# Antibody interface design against a phage tail assembly chaperone-like protein

The target is a phage tail assembly chaperone-like domain-containing protein from Sphaerotilaceae.

Target sequence (residues cited without a prefix): MNKTWLFYDAVSGVFRPGSMSLPDEQTVADNTPPGHVATDMDADPWTQRMDVATGLLVPYQRPAVLQVLDAPTARAKRDELLAACDWVVTRAYERGQPVPADWATYRQALRDWPSQPGWPDAPLPSPPPAP

Starting antibody Fv (heavy chain H: and light chain L:, each numbered sequentially): VH: EVQLVQSGAEVKKPGASVKVSCKASGYTFTFHHIYWVRQAPGQGLEWIGEIFPLLNIKNFNEKFKSRATLTVDTSTSTAYLELSSLRSEDTAVYYCARLFGSSYWGQGTLVTVSS VL: DIQMTQSPSSLSASVGDRVTITCKASQNINNYLAWFQQKPGKAPKGLIRSASRLESGVPSRFSGSGSGTDFTLTISSLQPEDFATYYCQQGYSLPLTFGQGTKVEIK

Backbone model:
Amino acid sequence: MNKTWLFYDAVSGVFRPGSMSLPDEQTVADNTPPGHVATDMDADPWTQRMDVATGLLVPYQRPAVLQVLDAPTARAKRDELLAACDWVVTRAYERGQPVPADWATYRQALRDWPSQPGWPDAPLPSPPPAP
Amino acid sequence: EVQLVQSGAEVKKPGASVKVSCKASGYTFTFHHIYWVRQAPGQGLEWIGEIFPLLNIKNFNEKFKSRATLTVDTSTSTAYLELSSLRSEDTAVYYCARLFGSSYWGQGTLVTVSS
Amino acid sequence: DIQMTQSPSSLSASVGDRVTITCKASQNINNYLAWFQQKPGKAPKGLIRSASRLESGVPSRFSGSGSGTDFTLTISSLQPEDFATYYCQQGYSLPLTFGQGTKVEIK
Repeated sequence: MNKTWLFYDAVSGVFRPGSMSLPDEQTVADNTPPGHVATDMDADPWTQRMDVATGLLVPYQRPAVLQVLDAPTARAKRDELLAACDWVVTRAYERGQPVPADWATYRQALRDWPSQPGWPDAPLPSPPPAP
Repeated sequence: EVQLVQSGAEVKKPGASVKVSCKASGYTFTFHHIYWVRQAPGQGLEWIGEIFPLLNIKNFNEKFKSRATLTVDTSTSTAYLELSSLRSEDTAVYYCARLFGSSYWGQGTLVTVSS
Repeated sequence: DIQMTQSPSSLSASVGDRVTITCKASQNINNYLAWFQQKPGKAPKGLIRSASRLESGVPSRFSGSGSGTDFTLTISSLQPEDFATYYCQQGYSLPLTFGQGTKVEIK
């Protein structure tokens, strides 16, 4: 009978997004990503991590970049974030001012995000504080 | 099929030590903690400690920490509990277990401590 | 340490009865609660994990509910093979702790 398996990083205890339905423990071993450990605990990979020191589940707030599952989803999120801050560019233009440097840097980091090593798992750029 | 098979019953005198083995099969031994739990005659279940074979990380119930040793041999997929300075109140059935996901228990090892 | 208190300590019931066992934690343990069945001379057997999730192969007459501090194991129609002692166990923090057990006897 198939069971649902999750995989966490052996050092950090952070779960990969997603799960596998697998028929036996040998198949689990064959499908475990390098550097990861499999568990059939009832964990929520988005809000929990494994505390490797205790073997217990603990709360975990995933960074935004770790909330994306694949490249198309990550690209769509990047485009959404760019659109959400287009007003900064429009406001600067209407006031005859340059785009604030911190916002210009953030927007460029978003454009460059798909080029980062390990993308789409690379850290998502953080916005500057709202003006 | 996941199995945990323990060593046989032991009779010990006070002050001696006992080493109970737990041989695991049917799963990747290093992926799962082995928990040790005991049950004195007519009593409930008491957690002794746990070991994570992959990283050799151990945790103990403070009650046993000074007398209990947890080890693994990954080449034989076997976990060991050693309890030293035995007393009559250590008479119990000792279990190894895999918990929290699907649970699996060894058959238990009776350790009798009598003078 | 988290104390787990079960009620009742023992009960007797007839085949077909609905049986309810409770387990109270001394602090919030979310849903990190398991139930085990133990028959005389045998190792414990897992029934329920995560407060309400049946383990594979466990009959559907067993169910679990609760979260936080108050948990319930229910046997909807007691069978002769359900004669056993039942234990709850918290998996929220170390040290892991068990309830004292509830012995169920068949009339």

All structures and outcomes here are computed predictions, with no laboratory measurement behind them.

## Round 1

The change is F to L at position H:100 in CDR-H3, where the ring rests against M41 and L56. In this variant, the predicted interaction is greatly weakened. No reliable pose emerges, so contacts cannot explain the loss, although the starting design may depend on the ring's broad hydrophobic surface. That design remains the incumbent, the best so far.

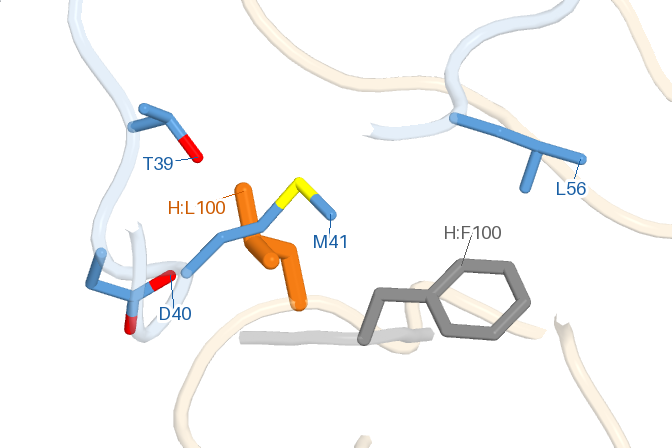
F (gray) to L (orange) at H:100, overlaid on the earlier pose beside target residues M41 and L56 (blue). Throughout, dashed lines are the polar contacts of just the one model drawn; the discussion ignores those that don't recur across predictions.

## Round 2

R to Y at position H:98 replaces a CDR-H3 residue that forms a salt bridge with E25. The computed verdict is strongly detrimental, and the incumbent stays. The variant cannot be placed with confidence, plausibly because neutral tyrosine cannot sustain the charge pair.

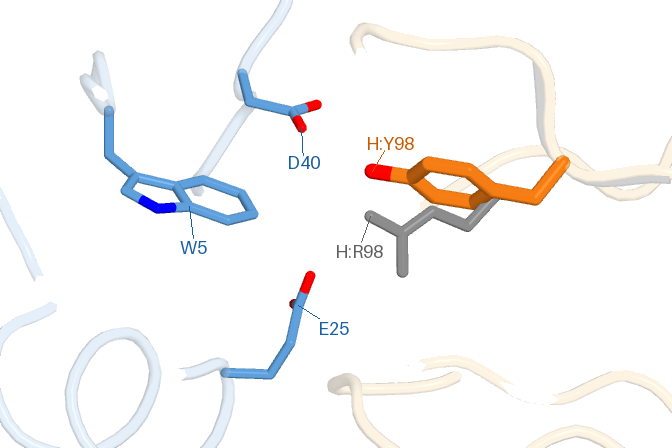
R to Y at H:98, overlaid on the earlier pose near W5, E25 and D40.

## Round 3

E to Q at position H:50 alters a CDR-H2 residue that only grazes T54 and G55. The change is predicted to be highly favorable, and the variant becomes the incumbent. The glutamine hydrogen-bonds to the T54 backbone, while H:H33 loses its packing against G55. An amide can donate a hydrogen bond where a carboxylate cannot, which probably suits this stretch of backbone.

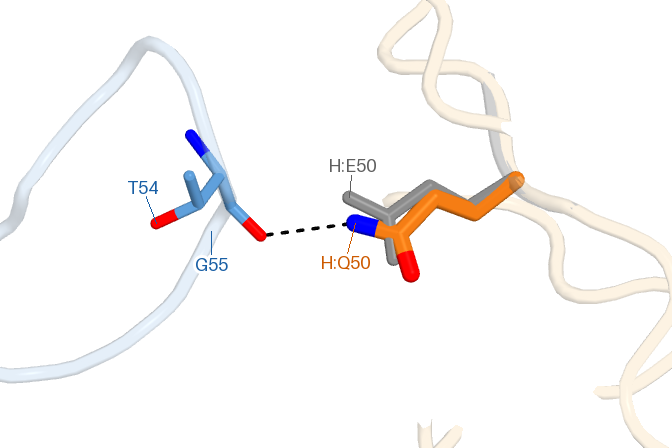
E to Q at H:50, with T54 and G55.

## Round 4

R to L at position L:49 replaces a framework residue that bonds to the D40 backbone and pairs with D42. Against the incumbent, predicted binding is a tie, so arginine stays. Leucine makes no lasting contact, suggesting that these bonds are dispensable, perhaps because L:R53 also pairs with D42.

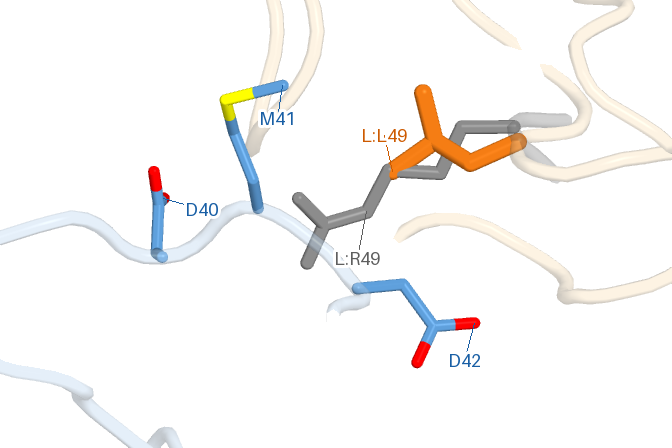
R to L at L:49, with D40, M41 and D42.

## Round 5

H to R at position H:33 alters a CDR-H1 residue now only lightly touching T54 and G55. In this variant, the modelled interaction is strengthened, and the change is carried forward. Arginine hydrogen-bonds to the V52 backbone and lies against G55; elsewhere, H:F31 gains contact with V28 and H:Y104 loses its bond to K3. The longer side chain probably helps by reaching backbone that histidine cannot.

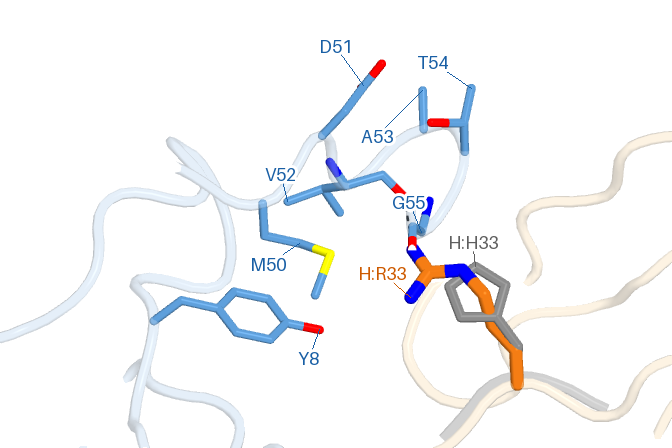
H to R at H:33, with Y8 and the target segment from M50 to G55.

## Round 6

Four changes come together: F to L at position H:100, S to D at H:102, Y to R at L:32 and R to P at L:49. Beforehand, H:F100 contacts M41 and L56, H:S102 bonds to K3 and through its backbone to D40, L:Y32 in CDR-L1 bonds to Q48, and L:R49 pairs with D42. The computed verdict is beneficial, and all four enter the incumbent.

H:D102 forms a salt bridge with K3 and keeps the backbone bond, despite sitting near the like charge of D40. L:R32 reaches the D42 backbone and L57, and H:Y104 regains K3. H:L100 retains only M41, while L:P49 skims D42. The new polar contacts may supply the gain, but no single change can be credited. The leucine that is so costly in round 1 is tolerated in this altered setting.

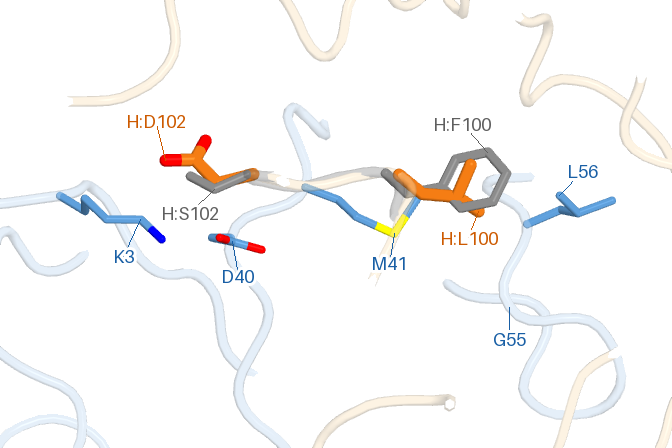
S to D at H:102 and F to L at H:100, with K3, D40, M41 and L56.

## Round 7

L to N at position L:94 replaces a CDR-L3 side chain lying against T54 and L56. The change has essentially no predicted effect and is not kept. Asparagine scarcely reaches either residue, so this hydrophobic packing seems to contribute little.

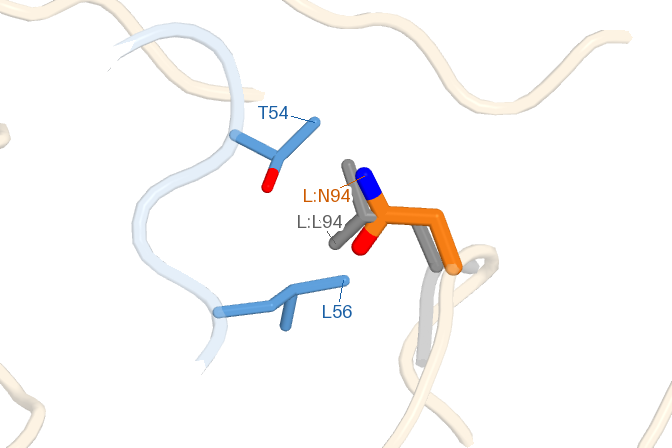
L to N at L:94, with T54 and L56.

## Round 8

S to F at position L:93 alters the neighboring residue, which just brushes L56. In predicted binding, the variant ties with the incumbent, which stays. The ring is no more engaged than serine, apparently finding no surface to bury itself against.

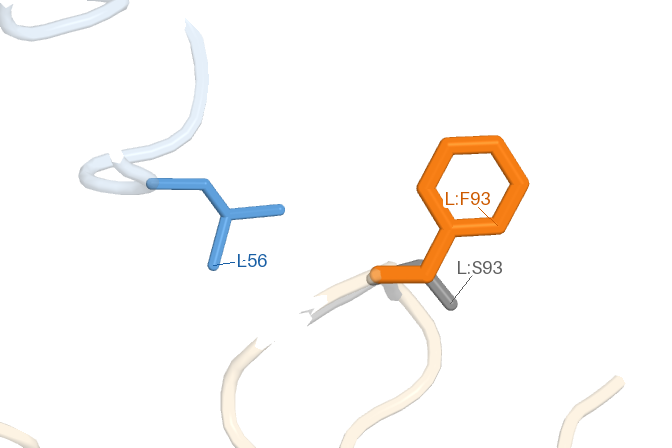
S to F at L:93, with L56.

## Round 9

This round combines L to G at position H:54, L to Y at H:100, S to Q at L:50 and S to R at L:93. H:L54 grazes A10 and V37, H:L100 contacts M41, L:S50 in CDR-L2 bonds to D42, and L:S93 brushes L56. The set is predicted to be highly unfavorable and is discarded.

H:G54 has no stable contact, H:Y100 still meets M41, L:Q50 bonds to the D42 backbone instead, and L:R93 stays peripheral. The bonds from L:R32 to D42 and H:Y104 to K3 disappear. Larger side chains may disturb the network around D42, though their individual effects cannot be separated.

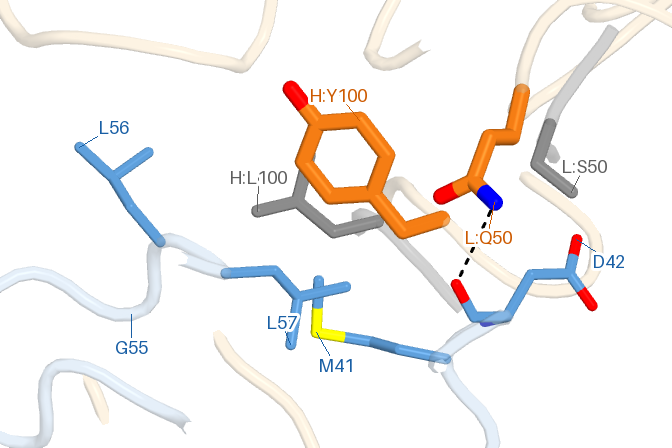
L to Y at H:100 and S to Q at L:50, with M41, D42, L56 and L57.

## Round 10

The changes are Q to E at position H:50, R to N at L:32, P to R at L:49 and R to K at L:53. H:Q50 bonds to the T54 backbone, L:R32 engages D42 and L57, L:P49 skims D42, and L:R53 holds D42 and the D40 backbone. In this variant, the predicted interaction is weakened, and the incumbent stands.

Of the new residues, only L:K53 engages firmly, keeping the D42 salt bridge without the backbone bond. H:D102 and H:Y104 also lose contacts with K3. Undoing round 3 plausibly contributes, but the light-chain changes may matter too.

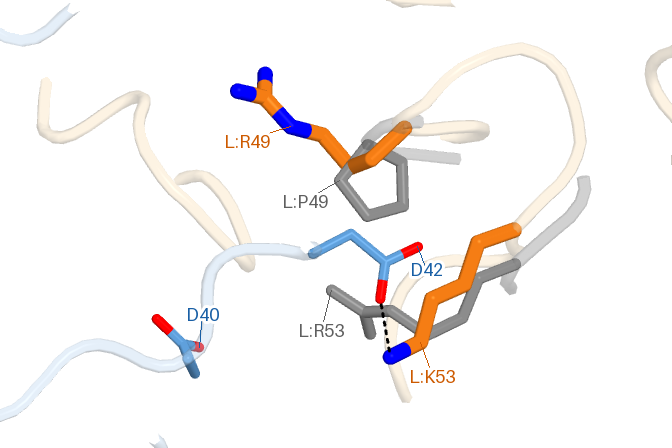
R to K at L:53 and P to R at L:49, with D40 and D42.

## Round 11

R to L at position H:98 removes a charge that pairs with E25 but also sits near the positive K3. The computed verdict is detrimental, so arginine stays. Leucine makes no persistent contact; H:G101 gains a backbone bond to D40, while H:Y104 releases K3 and L:R32 leaves L57. Together with round 2, this suggests that the salt bridge outweighs any repulsion from K3.

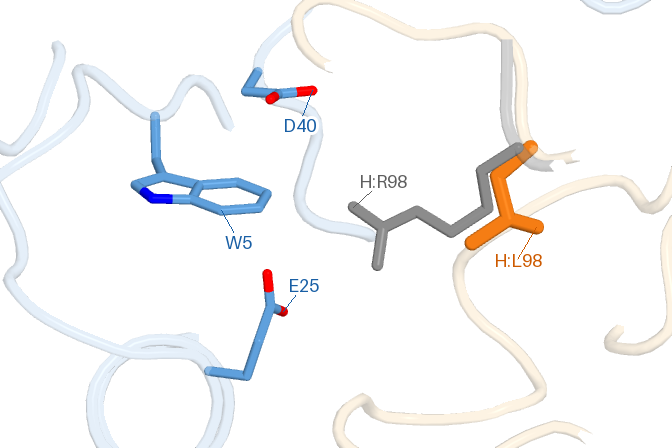
R to L at H:98, with W5, E25 and D40.

## Round 12

Y to R at position H:27 replaces a CDR-H1 ring resting on E25. Predicted binding gives neither design the advantage, and the incumbent remains. Arginine lies against Q26 and A29, and L:R32 loses L57. H:T28 now contacts and hydrogen-bonds to E25, and H:R98 no longer sits close to K3, which may compensate.

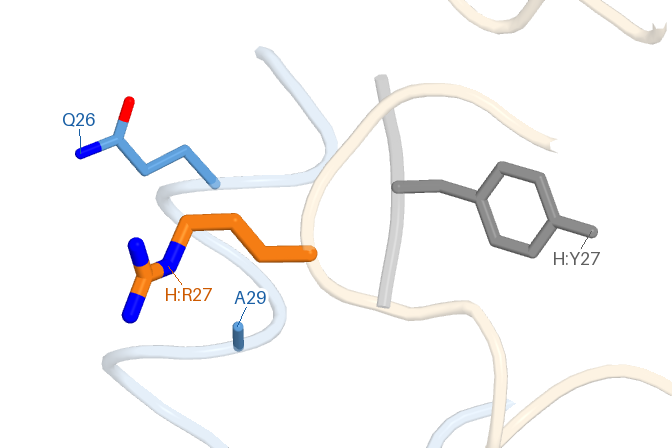
Y to R at H:27 near Q26 and A29, with the earlier binder overlaid on the new pose.

## Round 13

G to N at position H:101 adds a side chain where CDR-H3 lightly touches D40 and M41. The change is predicted to be highly unfavorable and is dropped. Asparagine hydrogen-bonds to D40 and H:T28 engages E25, but H:V2 and H:Y27 leave E25, and H:F31 leaves T32. Glycine's small size or flexibility probably permits an overall fit worth more than the added bonds.

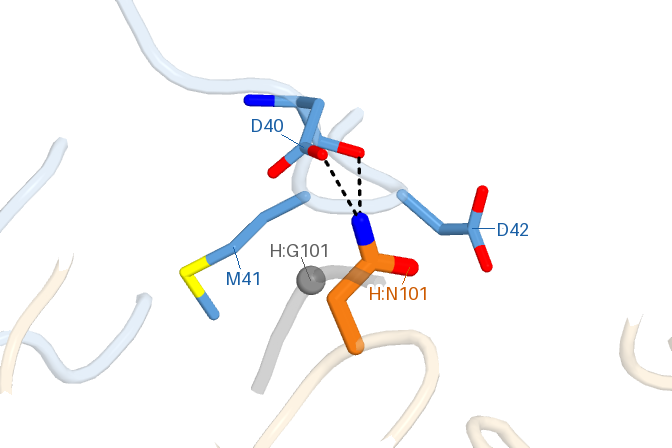
G to N at H:101, with D40, M41 and D42.

## Round 14

G to N at position H:101 now accompanies G to A at H:26, Y to A at H:104 and Y to E at L:92. H:G101 grazes D40 and M41, H:G26 skims E25, H:Y104 bonds to K3, and L:Y92 brushes L56. In this variant, the modelled interaction is greatly weakened, and nothing is kept.

Neither alanine holds a contact, and L:E92 remains marginal. H:N101 again bonds to D40, with the same rearrangement around E25 and T32 as in round 13. The asparagine could therefore account for the loss, leaving the other effects unresolved.

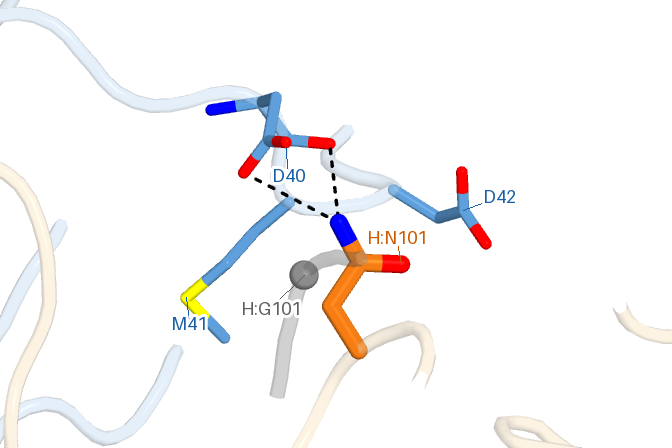
G to N at H:101 in the combined variant, with D40, M41 and D42.

## The final design

The best design is the incumbent from round 6, predicted to bind far better than the start and modelled with a confident interface. Its new residues are H:R33, H:Q50, H:L100, H:D102, L:R32 and L:P49.

Final sequence: VH: EVQLVQSGAEVKKPGASVKVSCKASGYTFTFHRIYWVRQAPGQGLEWIGQIFPLLNIKNFNEKFKSRATLTVDTSTSTAYLELSSLRSEDTAVYYCARLLGDSYWGQGTLVTVSS VL: DIQMTQSPSSLSASVGDRVTITCKASQNINNRLAWFQQKPGKAPKGLIPSASRLESGVPSRFSGSGSGTDFTLTISSLQPEDFATYYCQQGYSLPLTFGQGTKVEIK

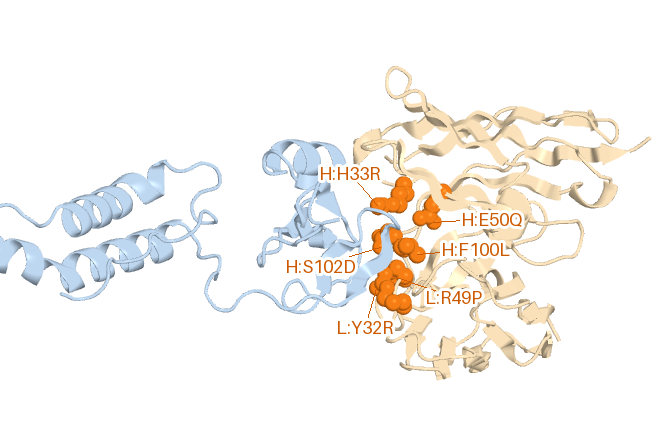
The final complex, with the target pale blue, the binder pale orange and the changed side chains as orange spheres.

## What the target asks of a binder

The predictions favor hydrogen-bond donors facing the backbone from V52 to T54, with glutamine at H:50 and arginine at H:33 each supported by a single change. They also favor arginine at H:98 opposite E25 and glycine at H:101. Aspartate at H:102 beside K3, and L:R32, L:S50 and L:R53 around D42, are supported only in combination. M41 is met by a hydrophobic residue at H:100, whose acceptable size appears to depend on its surroundings. H:F31, H:H32, H:F52 and H:I57 supply further, untested packing.

Positions H:27, L:49, L:93 and L:94 tolerate the single changes tried, without gain. The predictions argue against an acid at H:50, an uncharged replacement at H:98 and added bulk at H:101, even when it brings new hydrogen bonds.